Client: The target is a bacterial DUF559 domain-containing protein.

Target sequence: MTDAEKLLWSKLRNKQILGLQFYRQKPLLNFIVDFYCSSVNLVIECDGSQHYTNEGLEADRVRDEALAQLGLRVLRFDNGQVLREIDGVVQVVYQFIQQESPLY

Starting minibinder sequence: SMREVDLADLSPAEVRRHFESNAEILLRYRARGLPILEIAAEIARAAVEASRDDPELREEVRSFLEQILRDSPDYDEIRRRVLA

Backbone model:
């Protein structure tokens, strides 16, 4: 795991976000995703600079569409956001879950 | 970051872990009525092809297909296609 992934995991583990269980490095379809929560059908990804090229953005779109067929949503952060603004990242995760699952 | 996996590159233990993770998820989504049968067949067939010498995993795949295709009119066709 990268330093960004380790830092974000330190905030997701132990049901710290709304009592929800996250898993890391979860096999899902023909992918391995960074973080996964089944209760709210959420995948969270920490992305390096490759995801900001046209090729990287198109690959993201294809993968997100495959996951969307199962009702899964993908929330992406770049590694710099995670490392420099972790509290804001956690707040975005919290708000995203509340929008998708308002009873939490 | 999310990475694509080719099961042909995985060890037998990794193939089993990959299949079992997906099977758990797909059985949950089948119970919710989501349209996952084609994806389930693909996952099952990939596991069978990647672990031809693993009779325990083949039995797990068979059991998964029975559960996910329960009451489906396509059971025999899909089972034959996947386990052939």
């Amino acid at each position: 795991m990268t330093d960004a992934e380790k830092l974000l995991w330190s905030k997701l583990r132990n049901k710290q976000i709304l009592g929800l269980q996250f898993y890391r490095q979860k096999p899902l379809l023909n992918f391995i995703v960074d973080f996964y929560c089944s209760s709210v059908n959420l995948v969270i990804e920490c992305d390096g600079s490759q995801h900001y090229t046209n090729e990287g953005l198109e690959a993201d779109r294809v993968r997100d569409e495959a996951l969307a067929q199962l009702g899964l949503r993908v929330l992406r952060f770049d590694n710099g956001q995670v490392l420099r603004e972790i509290d804001g990242v956690v707040q975005v995760v919290y708000q995203f879950i509340q929008q998708e699952s308002p009873l939490y | 970051s999310m990475r694509e996996v080719d099961l042909a590159d995985l060890s037998p233990a990794e193939v089993r872990r990959h299949f079992e993770s997906n099977a758990e998820i797909l059985l949950r989504y089948r119970a919710r009525g989501l349209p996952i049968l084609e994806i389930a067949a693909e996952i099952a067939r990939a596991a069978v092809e990647a672990s031809r010498d693993d009779p325990e995993l083949r039995e797990e795949v068979r059991s998964f297909l029975e559960q996910i295709l329960r009451d489906s009119p396509d059971y025999d066709e899909i089972r034959r296609r996947v386990l052939a």

Consultant: All structures and effects on binding discussed here are computed, not measured.

Client: The first trial changes binder serine 21 to tyrosine in helix 1 and isoleucine 39 to serine in helix 2. Ser21 hydrogen-bonds to target Lys26 and the backbone of Pro27, while Ile39 rests against target Leu70. True or false: the pair favors binding.

Consultant: False. Predicted binding is far worse, with no reliable placement on the target. Tyrosine may crowd a tight spot, or serine may weaken helix 2, but the two effects can't be separated. The starting design remains the parent, the best so far, on which the next trial builds.

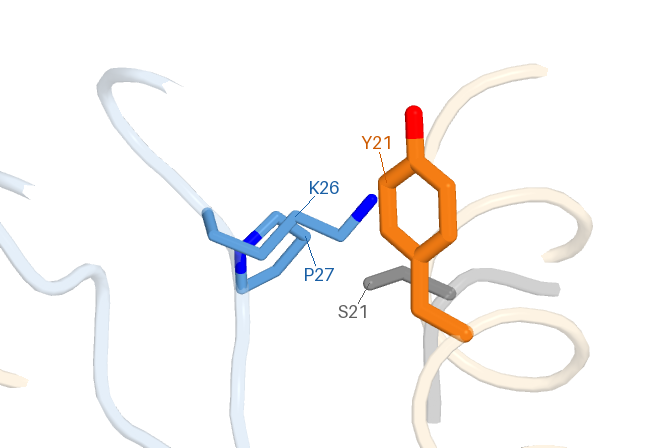
Serine 21 to tyrosine, with the old side chain gray, the new one orange, and target Lys26 and Pro27 blue. Only one of the repeated predictions is pictured each time, with dashes for its possible hydrogen bonds; the discussion ignores those that don't recur across predictions.

Client: Next come serine 21 to alanine and isoleucine 25 to valine. Binder Ile25, also in helix 1, touches target Leu28 and Tyr36. Evaluate their effect on affinity.

Consultant: There is no discernible effect on computed affinity, so the parent stays. Binder Ala21 still meets target Pro27 and hydrogen-bonds to Lys26 through its own backbone, while binder Val25 keeps only target Leu28. Binder Arg17 loses its contacts, and binder Tyr29 a hydrogen bond. The serine hydroxyl appears dispensable, at least in this combination.

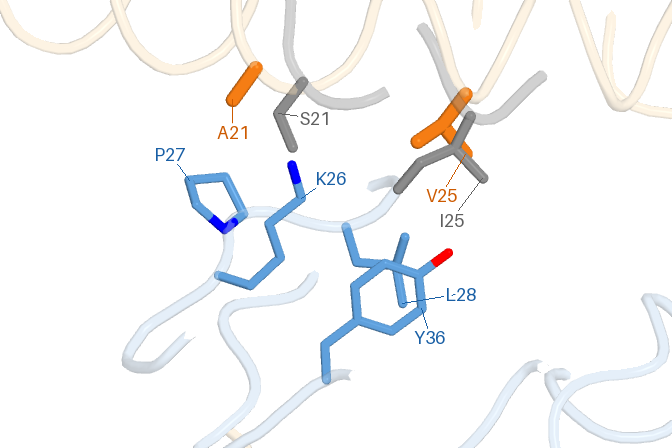
Serine 21 to alanine and isoleucine 25 to valine, with target Lys26, Pro27, Leu28 and Tyr36.

Client: Val5, in the binder's N-terminal loop, makes a backbone-to-backbone hydrogen bond with target Asn30 and lies against Phe31 and Ile32. Does valine 5 to tyrosine strengthen the hold?

Consultant: No, modelled binding gets far weaker, and the mutation is dropped. No dependable complex emerges. Valine suits an extended backbone lying close along the target, and a large ring may not fit there.

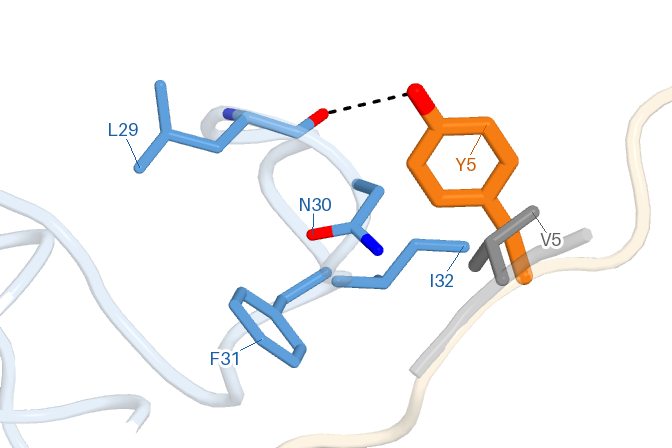
Valine 5 to tyrosine, beside target Leu29, Asn30, Phe31 and Ile32.

Client: Binder Ala47, in helix 2, has no steady contact with the target. With alanine 47 to isoleucine, is binding tighter or looser than the parent's?

Consultant: Tighter, by prediction, and this becomes the parent. Ile47 makes no lasting target contact either, so the contacts don't explain the gain. A larger hydrophobic side chain might improve the binder's internal packing, but that is a guess.

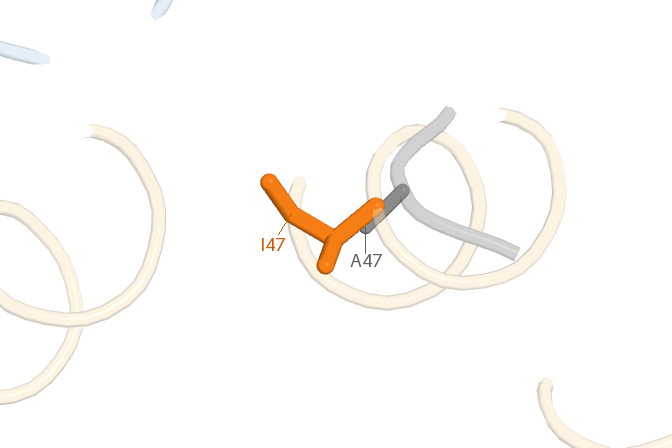
Alanine 47 to isoleucine, with no target residue near enough to be drawn.

Client: In this parent, binder Ile25 touches target Lys26, Leu28 and Tyr36. Gain, loss or no change from isoleucine 25 to methionine?

Consultant: A predicted loss, so isoleucine stays. Met25 reaches only target Leu28. Yet valine kept only that contact in the earlier pair without a penalty, so lost contacts aren't the whole explanation. Isoleucine and valine both branch next to the backbone, and the site may prefer that compact shape to a long, flexible chain.

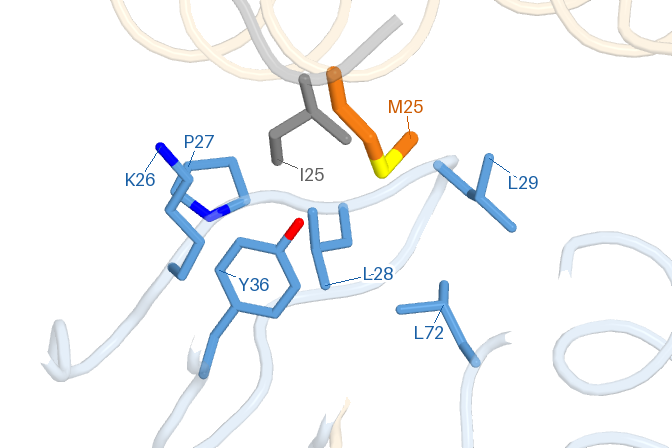
Isoleucine 25 to methionine, among target residues including Lys26, Leu28 and Tyr36.

Client: Now methionine 2 to histidine with arginine 3 to methionine, both in the N-terminal loop. Binder Met2 nestles among target Phe31, Val33, Glu45, Arg63 and Leu67, and its backbone bonds to Glu45. Binder Arg3 pairs backbones with target Ile32 and leans on it. Is this variant predicted to be the better binder?

Consultant: No, it is predicted to be far worse, and neither mutation is kept. Met3 preserves both contacts with target Ile32. His2 keeps the backbone bond, touches target Arg63 and adds a hydrogen bond to Asp60, but leaves the hydrophobic Phe31, Val33 and Leu67. Binder Arg32 also loses its bond to target Asn41. Vacating the hydrophobic pocket is a plausible cause, though the trial doesn't isolate it.

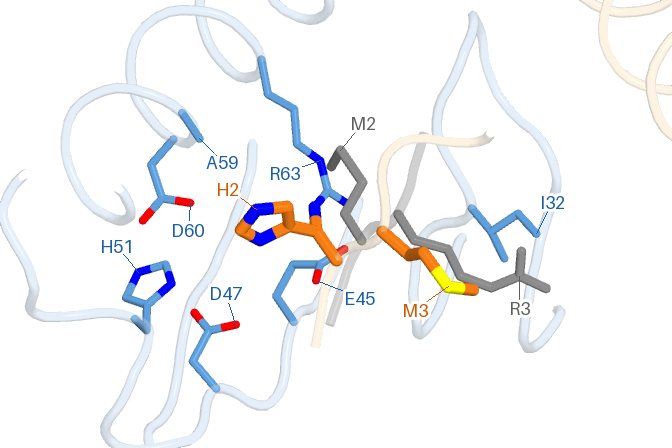
Methionine 2 to histidine and arginine 3 to methionine, with target residues including Ile32, Glu45, Asp60 and Arg63.

Client: Take methionine 2 to tyrosine, in that same pocket, with isoleucine 43 to tryptophan. Binder Ile43, in helix 2, touches target Leu29. True or false: these favor binding relative to the parent.

Consultant: False; they are expected to disfavor it heavily, and the parent stands. The binder finds no convincing position. Both mutations put large, rigid rings where aliphatic side chains fitted, so either could cause crowding.

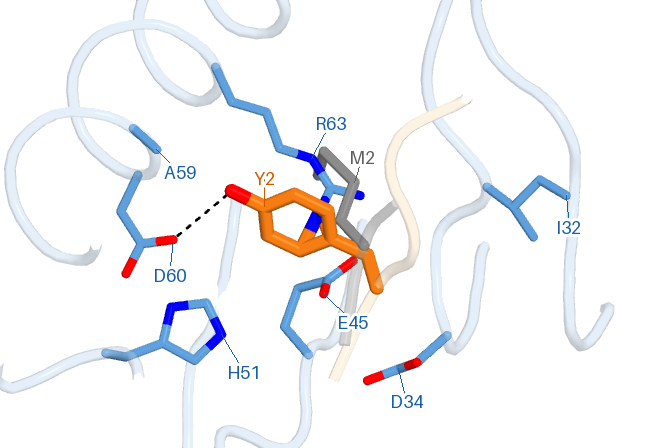
Methionine 2 to tyrosine, with target residues including Ile32, Glu45, Asp60 and Arg63.

Client: Evaluate arginine 3 to methionine together with isoleucine 43 to tyrosine. The old side chains lie on target Ile32 and Leu29, respectively.

Consultant: Predicted affinity falls sharply, so both are discarded. The complex is too uncertain to read contacts from. Both trials with an aromatic ring at binder position 43 fare badly, which hints at limited room, but each includes a second mutation.

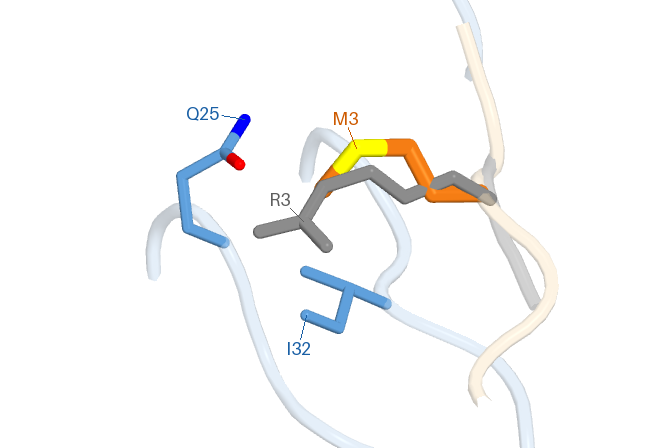
Arginine 3 to methionine, near target Gln25 and Ile32.

Client: Binder Met2 fills its pocket, and binder Val5 lies along target Asn30, Phe31 and Ile32. Does methionine 2 to glutamate with valine 5 to threonine strengthen the hold?

Consultant: No, computed binding is far weaker, and the parent is unchanged. There is no trustworthy bound arrangement. Glutamate would bring a negative charge among hydrophobic residues and close to target Glu45, while threonine keeps valine's shape but adds polarity. Either could be costly.

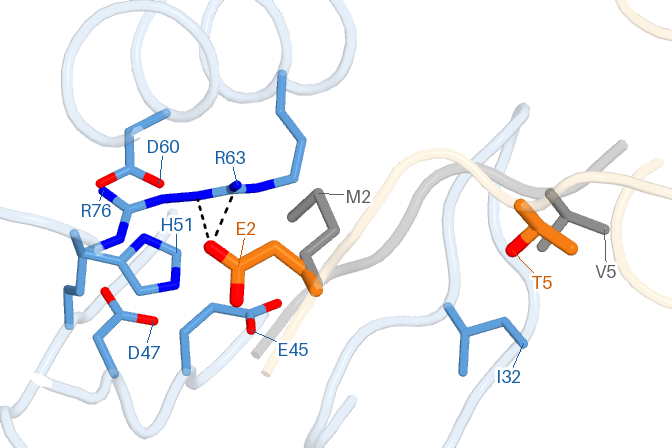
Methionine 2 to glutamate and valine 5 to threonine, with target residues including Ile32, Glu45, Arg63 and Arg76.

Client: Next is valine 5 to glutamine, along that same stretch, with leucine 34 to phenylalanine. Binder Leu34, in the loop after helix 1, only grazes target Leu70. Does this variant bind more tightly or more loosely?

Consultant: Much more loosely, by prediction, so it is set aside. Again the binder has no clear placement. The blame can't be divided, but every variant replacing Val5 has fared badly, consistent with a need for a small hydrophobic side chain there.

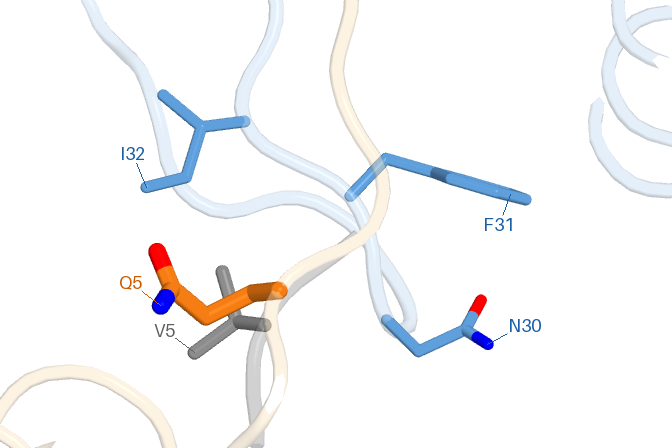
Valine 5 to glutamine, beside target Asn30, Phe31 and Ile32.

Client: Binder Asn22, in helix 1, touches target Leu28 and Leu29 and hydrogen-bonds to the Leu29 backbone. Gain, loss or no change from asparagine 22 to tyrosine?

Consultant: A loss in modelled binding, so asparagine stays. Tyr22 holds no steady target contact, and other contacts shift: binder Ile25, for example, trades target Tyr36 for Leu70. A short amide is well suited to bonding with an exposed backbone, and tyrosine probably can't fit close enough to replace it.

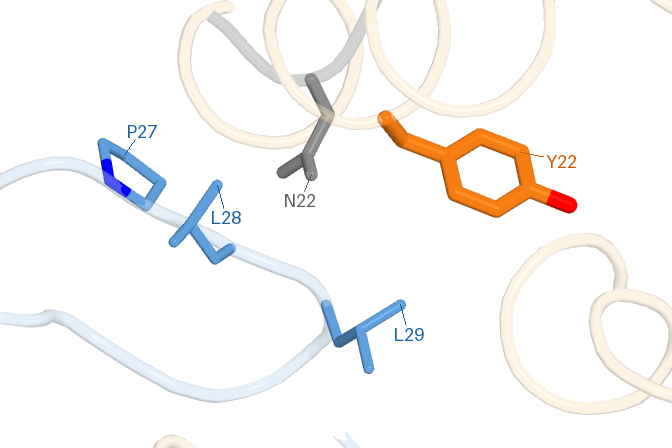
Asparagine 22 to tyrosine, with target Pro27, Leu28 and Leu29.

Client: Now isoleucine 25 to valine alone, where the parent touches target Lys26, Leu28 and Tyr36. Is this predicted to be the better binder?

Consultant: No, it is predicted to be comparable, and the parent keeps isoleucine. Val25 retains target Leu28 and Tyr36 while giving up Lys26. That supports the idea that a compact, branched shape matters more here than isoleucine's extra carbon.

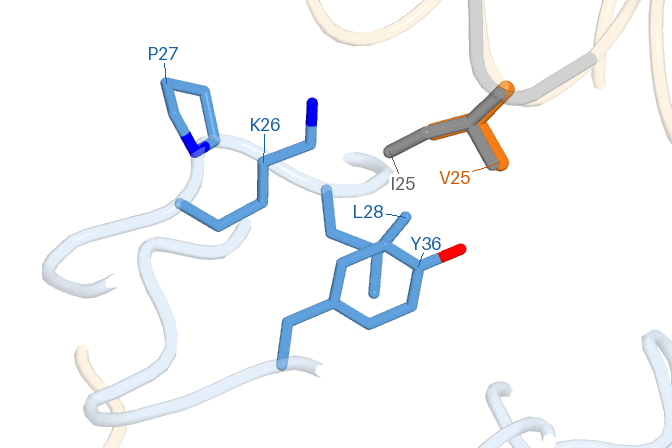
Isoleucine 25 to valine, with target Lys26, Pro27, Leu28 and Tyr36.

Client: Binder Arg3 both touches target Ile32 and bonds to its backbone. True or false: arginine 3 to tryptophan favors binding.

Consultant: False; predicted binding is weaker, and arginine stays. Trp3 keeps the backbone bond but no longer rests on target Ile32. That lost contact need not be the cause, since the bulky ring may simply sit poorly in this extended segment.

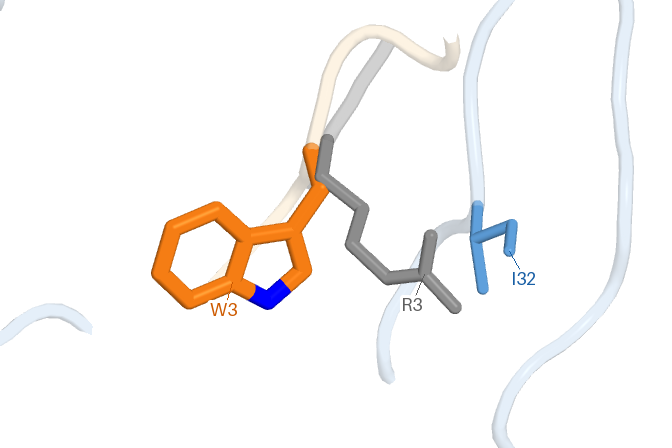
Arginine 3 to tryptophan, next to target Ile32.

Client: Evaluate arginine 3 to methionine with isoleucine 39 to glutamine. The old residues contact target Ile32 and Leu70, respectively.

Consultant: Computed affinity is about the same, so neither is adopted. Gln39 keeps target Leu70, reaches Leu29 and hydrogen-bonds to Gln69. Met3, like tryptophan, keeps only the backbone bond to target Ile32. Unless the mutations offset each other, position 3 seems to need neither charge nor that packing. This also casts more suspicion on Tyr43 in the earlier pairing with Met3.

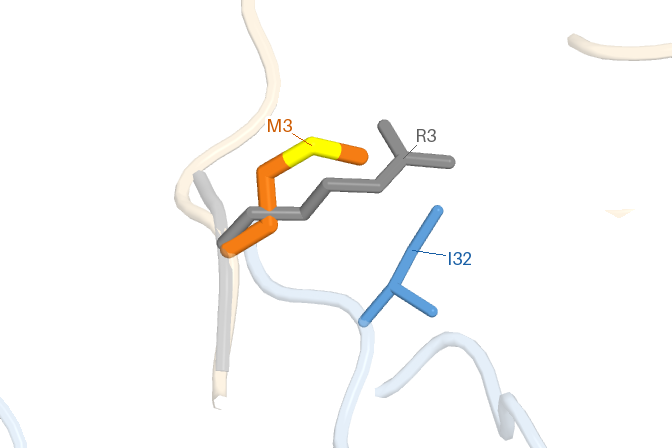
Arginine 3 to methionine, next to target Ile32.

Client: Binder His18, in helix 1, touches target Pro27 and hydrogen-bonds to the Leu29 backbone, while binder Leu34 just brushes target Leu70. Does histidine 18 to phenylalanine with leucine 34 to arginine strengthen the hold?

Consultant: Yes, modelled binding strengthens, and both enter the parent. Phe18 gives up the hydrogen bond but spreads across target Pro27, Asn30 and Ile32. Arg34 has no steady target contact, binder Val5 loses some packing, and binder Arg32 loses its bond to target Asn41. A nonpolar ring covering proline and isoleucine is an appealing explanation, but neither mutation is tested alone.

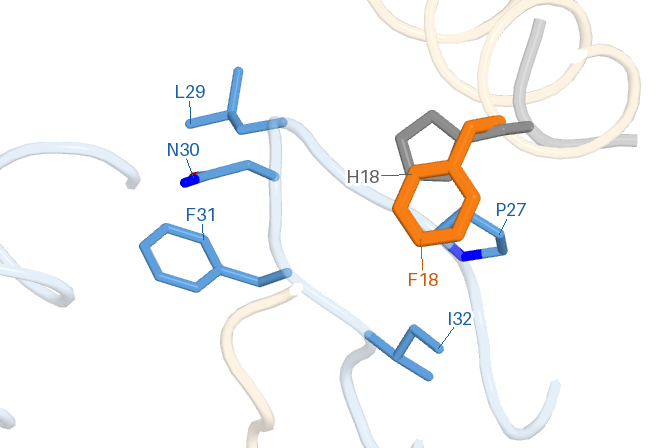
Histidine 18 to phenylalanine, with target residues including Pro27, Asn30 and Ile32.

Client: Binder Tyr29, in helix 1, hydrogen-bonds to target Asn41 and presses against both Asn41 and Leu72. With tyrosine 29 to alanine, is binding tighter or looser?

Consultant: It is predicted to be tighter, and this is the new parent. Binder Ala29 and Leu26 now touch target Leu70, binder Arg32 meets target Asn41, and binder Arg34 bonds to the backbone of target Ala68, although binder Met2 loses target Leu67. Removing the ring probably lets this end of the binder settle against the target's helix, outweighing the lost hydrogen bond.

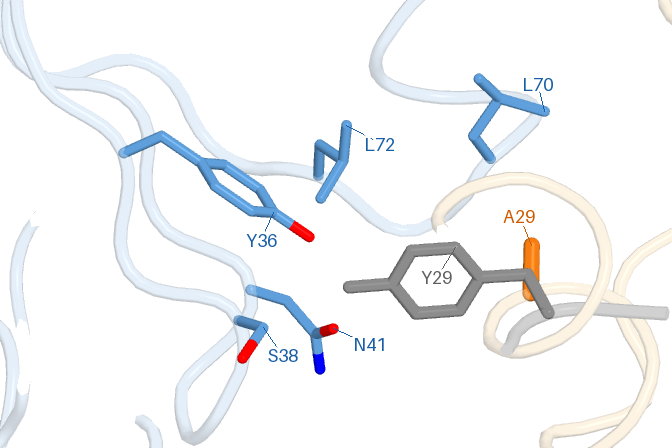
Tyrosine 29 to alanine, with target residues including Asn41, Leu70 and Leu72.

Client: Binder Arg32, late in helix 1, now rests on target Asn41. Gain, loss or no change from arginine 32 to asparagine?

Consultant: No real change in predicted binding, so arginine stays. The shorter Asn32 hardly reaches target Asn41, which suggests that this contact contributes little.

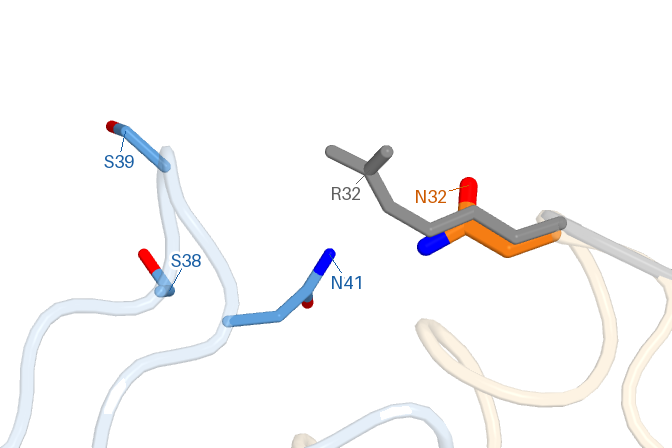
Arginine 32 to asparagine, with target Ser38, Ser39 and Asn41.

Client: Which design is best overall?

Consultant: The one carrying alanine 47 to isoleucine, histidine 18 to phenylalanine, leucine 34 to arginine and tyrosine 29 to alanine. It is predicted to bind far better than the start, with a confidently modelled interface.

Final sequence: SMREVDLADLSPAEVRRFFESNAEILLRARARGRPILEIAAEIARAIVEASRDDPELREEVRSFLEQILRDSPDYDEIRRRVLA

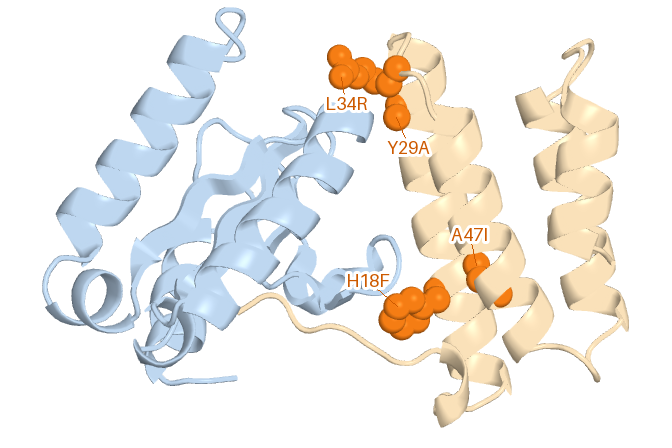
The whole final complex, with the target pale blue, the binder pale orange, and side chains that differ from the start as orange spheres.

Client: What does this target want from a binder?

Consultant: The predictions favor an extended N-terminus, with binder residues 1, 3 and 5 pairing backbones with target Cys46, Ile32 and Asn30. They favor methionine at position 2, against target Phe31 and Val33, and valine at 5. Position 3 appears to accept a flexible arginine or methionine.

In binder helix 1, they favor a small residue at 21 beside target Pro27, asparagine at 22 for the target's Leu29 backbone, isoleucine or valine at 25 on target Leu28, and alanine at 29 against target Leu70. Binder Phe18 and Arg34 are favored as a pair: in the final design, the ring covers target Pro27 and Ile32, and the arginine bonds to the backbone of target Ala68 and Gln69. In helix 2, they favor keeping Ile43 on target Leu29 and placing isoleucine at 47, outside the interface.

They argue against tyrosine at binder positions 5 and 22, tryptophan at 3 and methionine at 25. On the weaker evidence of paired mutations, they also discourage polar or aromatic residues at 2, polar ones at 5, and large rings at 21 and 43.